Sequence edits in a minibinder against Enterococcus faecalis ribosomal RNA large subunit methyltransferase H

Target methyltransferase sequence: MKIKLVTVGKLKEKYLIQGINEYLKRLNSYAKMEIIEVPDEKAPEKLSDAEMLQVKEKEGQRILGKINDNEYVFVLAINGKQLSSEEFSKEIEQLGISGKSNLTFVIGGSLGLSDSVLQRSNQQISFGRLTYPHQLMRLVLVEQIYRGFRIMKGEPYHK

Starting minibinder, 66 residues: SRFYFETFIRHVPPEHRPEMRRIFERYGARLRPFEVLRVMLDTLLAVADGDPGAVDRMARRFKALQ

The two are predicted to dock like this:
């Protein structure tokens, strides 16, 4: 199984980089992991609605440029479906069984995702309602993927 | 181990921080860094979801890893 993360912006905090790497090392036995960072769009502190949409669409096109037609695409969205760790594990397992072995997860920038990215997605998911810094969501996602494999294989971690 | 606790606690609502620090100092400070990372991330997500048992569960998880 191949799992690709397409994320907007560069990680700056050392604890995020180190934490993600800890999980990536452990994930290596379950899946081929790839993380792609696309550039964020430079934006003023105050944005009109039109400027906000333009930023989101530019970031969205960079995301879409990293996604092939044969990929199953999850997007992390506030209004996405909230899944338990068990439900998320089942989703990944069922996709693998059905022959969808190329999974892509998308995390947008601070303004969120364009409509074009949402339309490309196969599923929209959420890991909670509180706003985390979007860069923290990268660590959350990688941990949840690892947890998903531990549940799937019946290996101790989830508790 | 202290690195992950001190970094993650900044993302927790202030009202939980004193009790979480007491729990970490008693049960978590000698654990391996990955074990602390795992417990703190799970606790942060549970607190964010409004789970009233999140901090008690943090304590139980640290104890179980002793």
């Amino acid at each position: 199984m191949k799992i690709k993360l397409v994320t907007v912006g560069k990680l700056k905090e050392k604890y995020l980089i180190q934490g993600i790497n800890e999980y990536l090392k452990r994930l290596n036995s379950y899946a081929k992991m790839e993380i792609i960072e696309v550039p964020d769009e430079k934006a003023p502190e105050k944005l009109s609605d039109a400027e906000m949409l333009q930023v989101k669409e530019k970031e969205g096109q960079r995301i879409l440029g990293k996604i092939n037609d044969n990929e199953y695409v999850f997007v992390l969205a506030i209004n996405g479906k909230q899944l338990s760790s068990e439900e998320f594990s089942k989703e990944i397992e069922q996709l693998g069984i059905s022959g969808k072995s190329n999974l892509t997860f998308v995390i947008g920038g601070s303004l969120g995702l364009s409509d074009s990215v949402l339309q490309r997605s196969n599923q929209q998911i959420s890991f909670g309602r509180l706003t985390y810094p979007h860069q923290l969501m990268r660590l959350v996602l990688v941990e949840q993927i690892y947890r998903g494999f531990r549940i799937m294989k019946g290996e101790p971690y989830h508790k | 181990s202290r690195f992950y606790f001190e970094t993650f606690i900044r993302h927790v609502p202030p009202e939980h921080r004193p009790e979480m620090r007491r729990i970490f100092e008693r049960y978590g400070a000698r654990l391996r860094p990955f074990e602390v990372l795992r417990v703190m991330l799970d606790t942060l997500l549970a607190v964010a979801d409004g789970d009233p048992g999140a901090v008690d569960r943090m304590a139980r998880r640290f104890k179980a890893l002793q």

The site on the target combined two helical stretches with neighboring loops. One stretch supplied Y15, Q18, G19, E22, Y23 and R26, the other supplied L139, E143 and R147, and the loops added the rings of Y132 and Y157. Helix 1 of the starting binder gathered F3, T7, F8 and H11 around target Y15. Helix 3 laid F34, L37, R38, L41, L45 and A48 across the rest of the site, and its D42 formed a salt bridge with target R147. All structures and binding effects described here were computed, and nothing was measured in an experiment.

1. R38S replaced a helix 3 arginine that lay against target Y157 and hydrogen-bonded to its backbone. Predicted affinity rose, and the edit was carried forward. The serine still touched Y157, without the hydrogen bond, while binder R61 came close to the like-charged target R147. Neither change explains a gain, but a small side chain may simply have fitted more easily beside this loop.

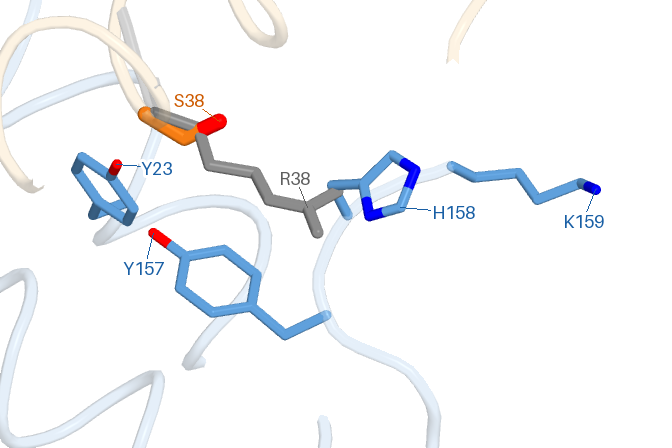
R38S is shown with the old side chain in gray, the new one in orange, and target Y23, Y157, H158 and K159 in blue. Only one of the repeated predictions is pictured each time, with dashes for its possible hydrogen bonds; the description keeps to bonds found in a majority of the models.

2. L45K put a charge on helix 3, where the leucine had touched target Y132 and V140. Computed binding was about level with the best design so far, and L45 stayed. The lysine only grazed target F127, Y132 and Q144. Its flexible chain could presumably supply some nonpolar surface while letting the charged tip reach water.

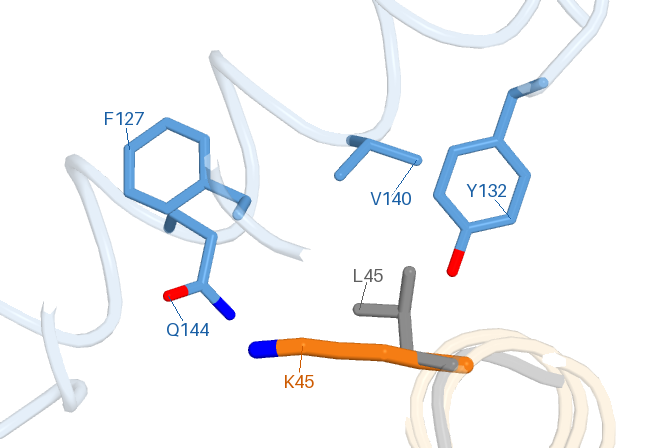
L45K is shown with target F127, Y132, V140 and Q144.

3. F8L exchanged a helix 1 ring that contacted target Y15 and L139 for a smaller aliphatic side chain. The result was a large predicted gain, making R38S+F8L the best design so far. The leucine kept only the Y15 contact, but binder R10 gained a salt bridge with target E13, and binder H11 reached target P133. Removing the ring probably let helix 1 settle so that its other residues engaged better.

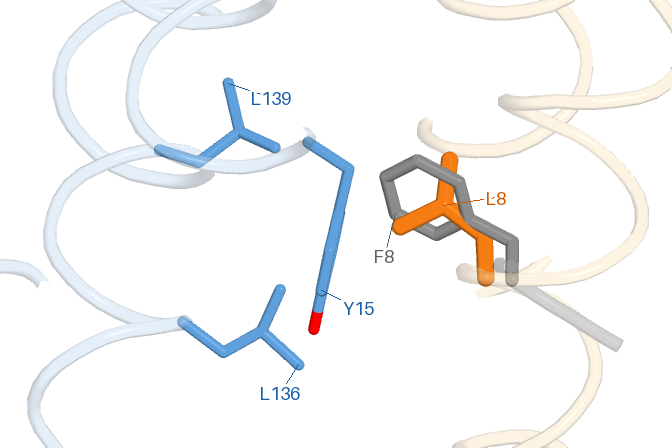
F8L is shown with target Y15, L136 and L139.

4. Y4H changed a helix 1 tyrosine that rested against target Y15 and G19. The edit was predicted to impair binding and was dropped. The histidine held no lasting contact with the target, and binder F3 lost target K14. Glycine leaves a shallow hollow on a helix, and the shorter, more polar histidine may have been unable to cover the one at G19.

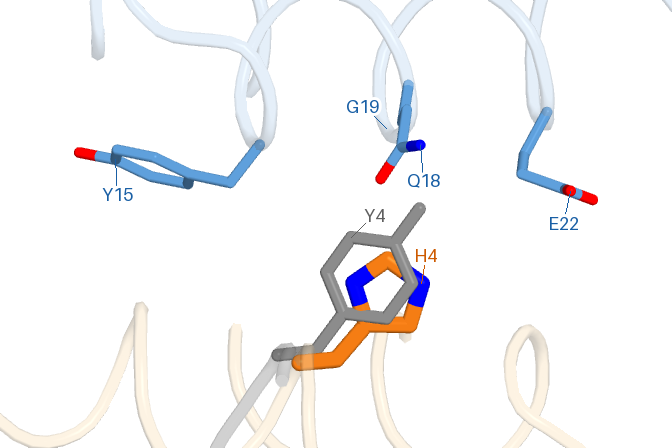
Y4H is shown with target Y15, Q18, G19 and E22.

5. Y4Q replaced the same tyrosine, over target Y15 and G19, with a flexible amide. Computed binding went down, so Y4 remained. The glutamine found no stable partner, and the rest of helix 1 loosened: binder F3, L8 and R10 lost their contacts with target K14, Y15 and E13, respectively. This suggested that the tyrosine helped seat the whole helix.

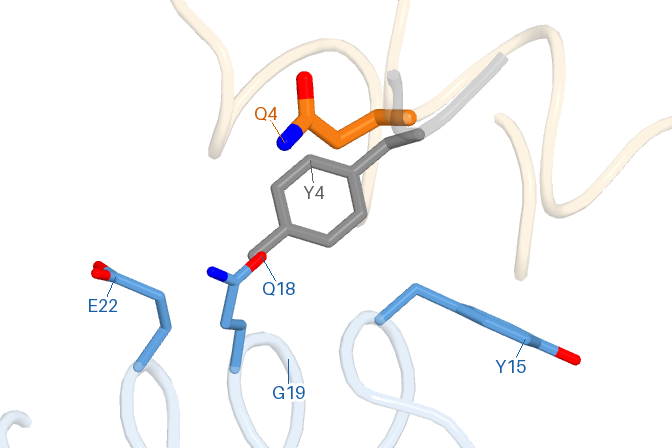
Y4Q is shown with target Y15, Q18, G19 and E22.

6. L45F introduced a ring in place of the leucine next to target Y132 and V140. Predicted affinity fell sharply, and the mutant was set aside. The phenylalanine met target F127 instead, and binder H11 lost target P133. Since lysine had been tolerated here, the likely problem was rigid bulk, which extra hydrophobicity could not offset.

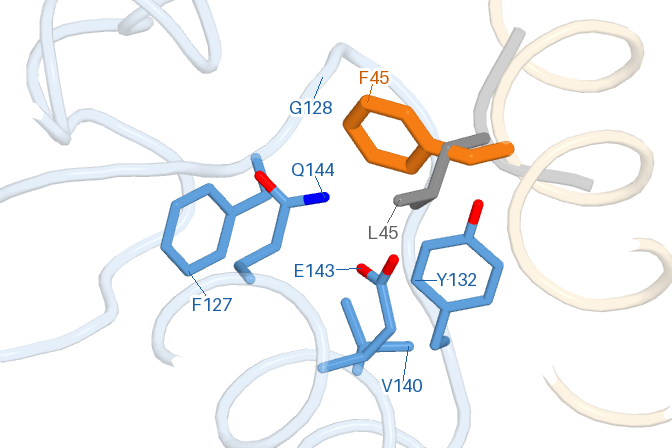
L45F is shown with target F127, Y132, V140, E143 and Q144.

7. F34V shortened a helix 3 residue whose ring spanned target E22, Y23, R26 and Y157. A large predicted loss followed, and F34 was retained. The valine reached only Y23 and R26, while binder L37 lost target G19 and binder L41 lost target Y23. New contacts from binder Y4 to target Q18 and binder H11 to target Y132 did not compensate. The ring probably anchored this end of helix 3 by bridging a target helix and loop.

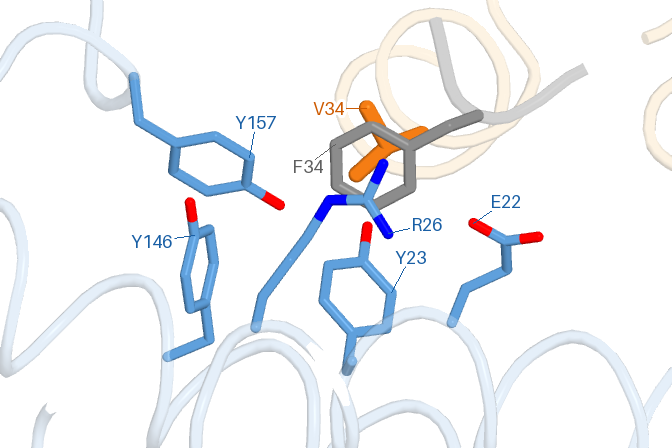
F34V is shown with target E22, Y23, R26, Y146 and Y157.

8. T7L placed a larger, nonpolar residue on helix 1, where the threonine touched target Y15. It was predicted to be harmless but no help, and was not kept. The leucine contacted target Y15 and L16, but binder F3 lost target K14, and Y15 lost both its contact with binder L8 and its hydrogen bond with binder H11. The gains and losses appeared to cancel.

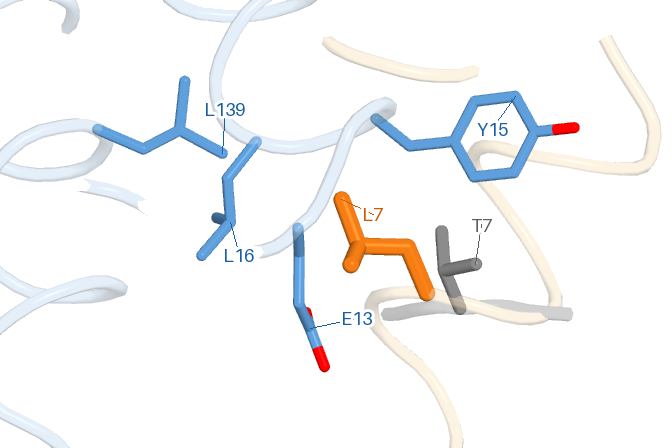
T7L is shown with target E13, Y15, L16 and L139.

9. A48F enlarged a helix 3 alanine that, in the best design so far, sat against target L130. Predicted affinity hardly moved, so the alanine stayed. The phenylalanine leaned on target Y132 instead. There seemed to be room for a ring here, but trading one contact for another offered no evident advantage.

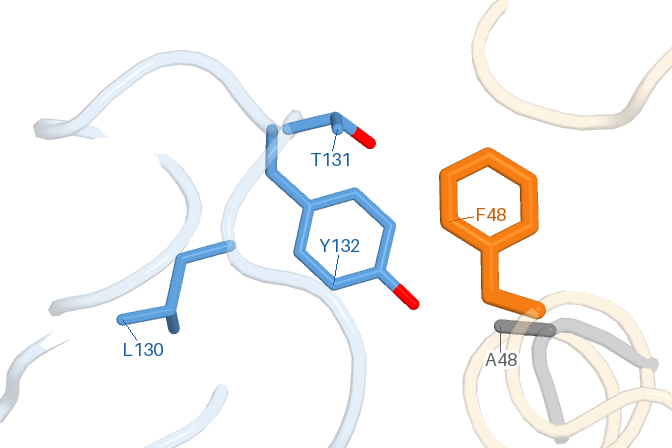
A48F is shown with target L130, T131 and Y132.

10. Y4I+D49N altered both binding helices: Y4 had covered target Y15 and G19, and D49 had hydrogen-bonded to target Q82. The pair was predicted to be harmful and was not adopted. The asparagine kept the Q82 bond and added one to the backbone of target F127. Binder D42 also pressed against target R147, and binder R61 bonded to the backbone of target Y157. However, the isoleucine made no persistent contact, and binder F3, L8 and R10 lost the same partners as with Y4Q. That resemblance pointed toward position 4, although the edits were not separated.

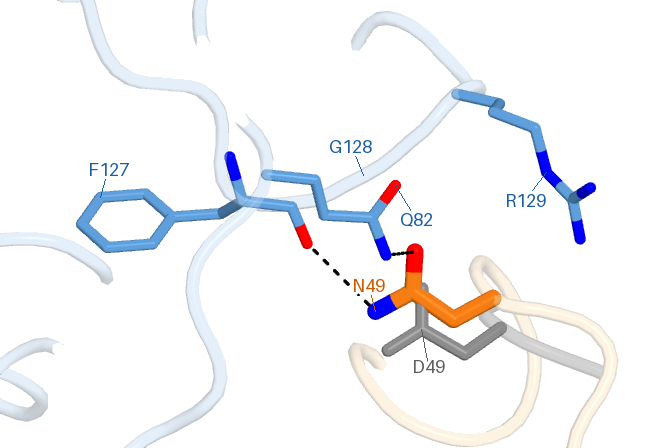
D49N is shown with target Q82, F127, G128 and R129.

11. H11L+L41R changed a histidine that hydrogen-bonded to target Y15 and touched P133 and L136, along with a leucine nestled among target Y23, L139 and E143. Computed binding went down steeply, and both edits were discarded. The binder could not be placed reliably on the target, so there were no new contacts to interpret. Losing the hydrogen bond and forcing a long, charged side chain into the middle of the interface were both plausible causes.

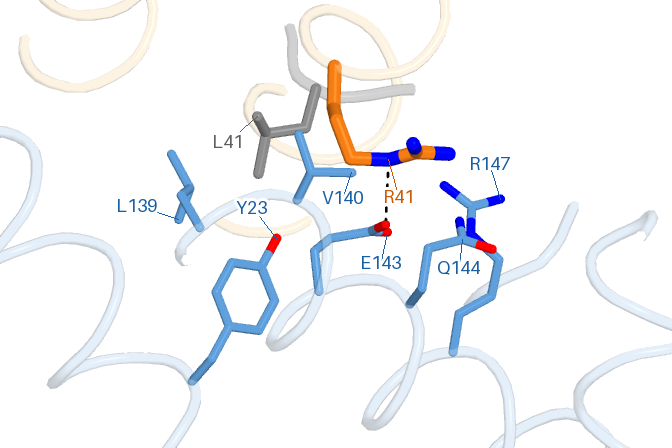
L41R is shown with target Y23, L139, V140, E143 and R147.

12. R61F removed a helix 4 positive charge that sat near the positive target R147. Computed binding was essentially unchanged, and the edit was not carried forward. The phenylalanine contacted target H158, as did binder V39. Relieving the apparent repulsion and adding these contacts was evidently not enough, at least with a ring at this position.

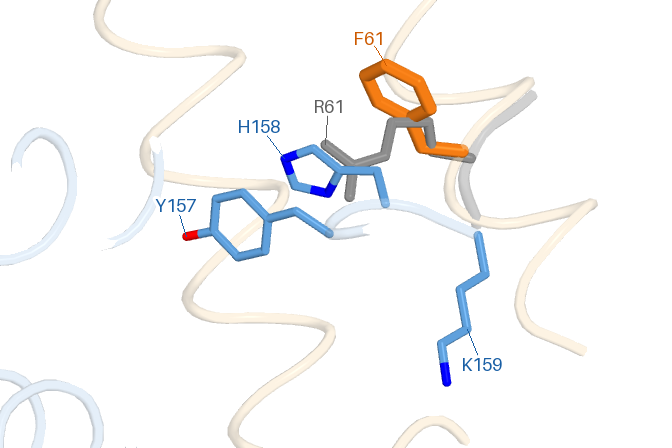
R61F is shown with target Y157, H158 and K159.

13. H11F substituted a nonpolar ring for the histidine that bonded to target Y15 and lay beside P133 and L136. Predicted affinity fell, leaving H11 in place. The phenylalanine touched all three of those residues plus target Y132, with which it also made a backbone hydrogen bond. It could not keep the side-chain bond to Y15, however, and that specific interaction may have been worth more than the broader packing.

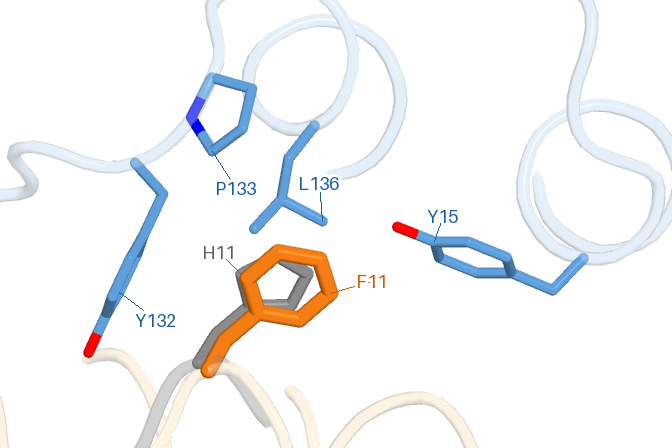
H11F is shown with target Y15, Y132, P133 and L136.

14. L8V+R61V put valines where the leucine touched target Y15 and the arginine approached target R147. This mutant was predicted to impair binding severely and was dropped. V61 contacted target H158, whereas V8 had no consistent contact. Valine is shorter than leucine and less favorable in a helix. With R61F having been tolerated, position 8 was the likelier culprit, but neither valine was tested alone.

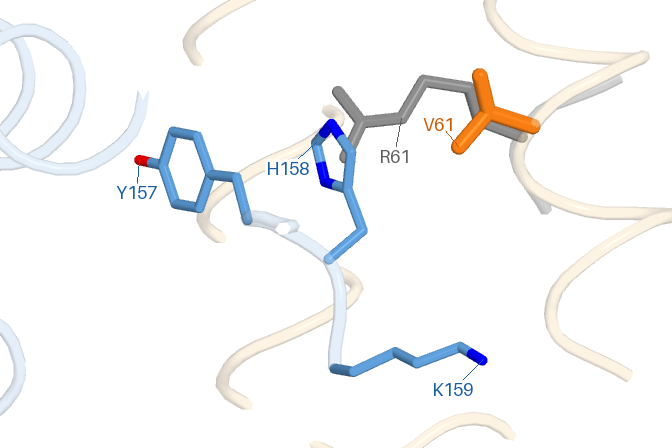
R61V is shown with target Y157, H158 and K159.

15. S38P placed a proline in helix 3, where the serine touched target Y157. The outcome was a predicted loss, and the serine stayed. The proline kept that contact, and binder H11 and F34 gained target Y132 and Y146, respectively. But binder F3, L37 and L41 lost target K14, G19 and Y23, and binder D42 approached the like-charged target E143. Proline lacks a backbone amide hydrogen, so it probably distorted the helix and shifted its neighbors.

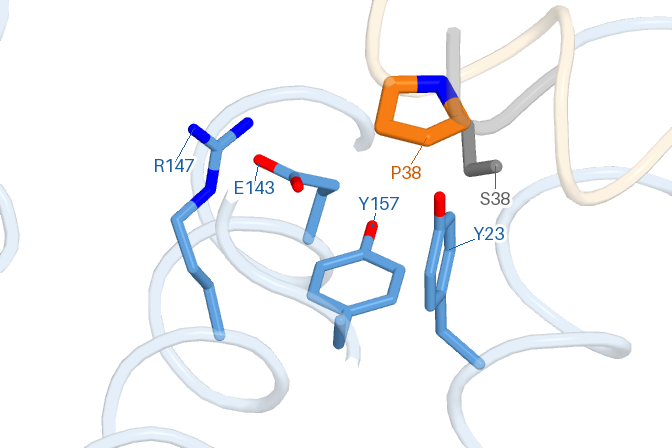
S38P is shown with target Y23, E143, R147 and Y157.

16. D49N+R61Q exchanged two charged residues for neutral amides: the aspartate bonded to target Q82 and the arginine near target R147. Computed binding went up, and the best design so far became R38S+F8L+D49N+R61Q. N49 hydrogen-bonded to the backbone of target F127, and Q61 rested on target H158. Binder V39 also reached H158, and binder S38 hydrogen-bonded to it. Binder H11 gained target Y132, while binder L45 lost target V140. Asparagine can donate a hydrogen bond where aspartate cannot, and glutamine removed a like-charge pairing, so either or both may have contributed.

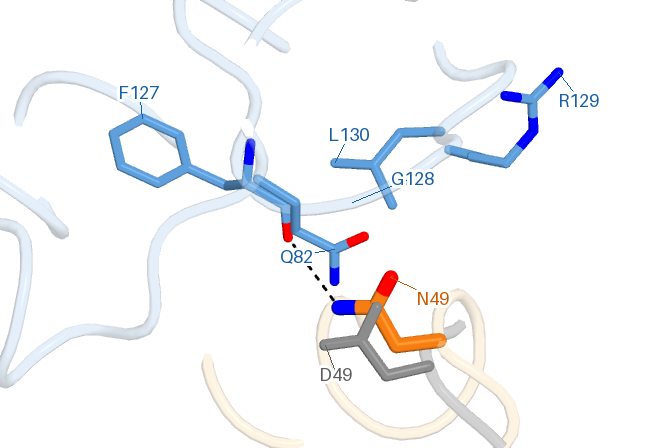
D49N is shown with target Q82, F127, G128, R129 and L130.

17. S38V replaced the serine, which now touched target Y157 and bonded to H158, with a branched nonpolar residue. The edit was predicted to be harmful and was not kept. The valine retained only Y157, and binder F34, V39 and L45 lost target Y157, H158 and F127, respectively. Branching close to the backbone may have crowded this spot and nudged helix 3 away from the loops.

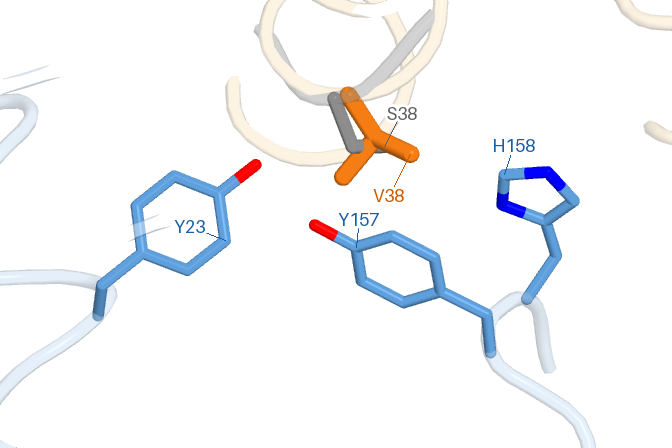
S38V is shown with target Y23, Y157 and H158.

18. L41V+N49G trimmed two helix 3 residues, the leucine among target Y23, L139 and E143 and the asparagine bonded to the backbone of target F127. Predicted affinity fell, so neither edit was carried forward. The valine kept L139 and E143 but traded Y23 for V140, and the glycine made no stable contact. Binder L37 gained target E22 and L139, binder L45 swapped target L130 for V140, and binder R10 lost its salt bridge to target E13. Shorter reach, the missing hydrogen bond and a less stable helix could each have played a part.

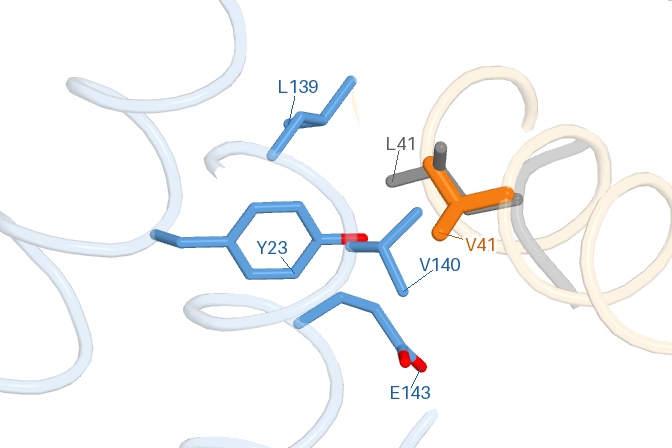
L41V is shown with target Y23, L139, V140 and E143.

19. S38A removed just the hydroxyl from the serine that contacted target Y157 and bonded to H158. Computed binding held about steady, and S38 was retained. The alanine still touched Y157, and binder L65 took over from V39 in contacting target H158. The hydrogen bond therefore seemed dispensable. Taken with arginine, proline and valine, this suggested that position 38 mainly needed a small residue that left the helix undisturbed.

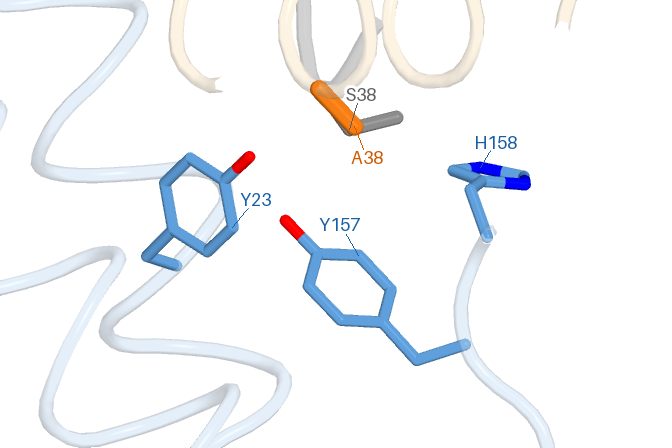
S38A is shown with target Y23, Y157 and H158.

The best design overall was mutant 16, carrying F8L+R38S+D49N+R61Q. Its predicted binding was far better than that of the starting design, and its interface was modelled with confidence.

Final sequence: SRFYFETLIRHVPPEHRPEMRRIFERYGARLRPFEVLSVMLDTLLAVANGDPGAVDRMARQFKALQ

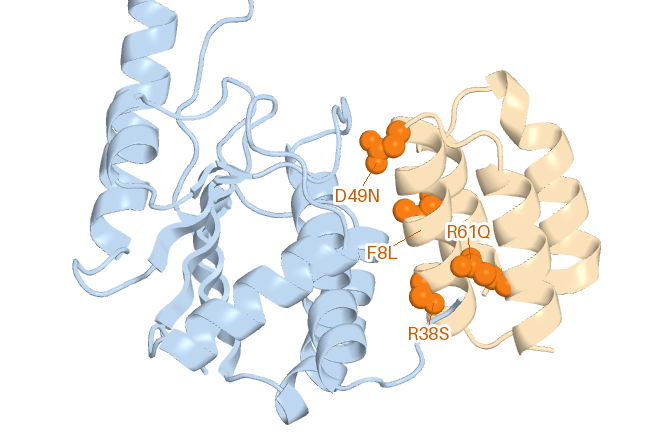
The whole final complex is shown with the target in pale blue, the binder in pale orange, and the side chains that differ from the start as orange spheres.

On binder helix 1, the predictions favored a close fit around target Y15: tyrosine at position 4 to cover target G19, leucine rather than phenylalanine at 8, and a hydrogen-bonding histidine at 11, with R10 reaching target E13. On helix 3 they favored a large ring at 34 and a small serine or alanine at 38. Leucine at 41 and neutral amides at 49 and at 61 on helix 4 were also favored, though that evidence came from paired edits. Binder L37, D42 and L44 contacted the target too, but were never varied.

The predictions argued against short or nonaromatic replacements at binder positions 4 and 34, phenylalanine at 8, 11 or 45, and arginine, valine or proline at 38. Extra hydrophobic bulk at 7, 48 or 61 brought no predicted benefit. In these models, the target favored side chains sized to let both binding helices sit closely, with polar groups where it offered a partner.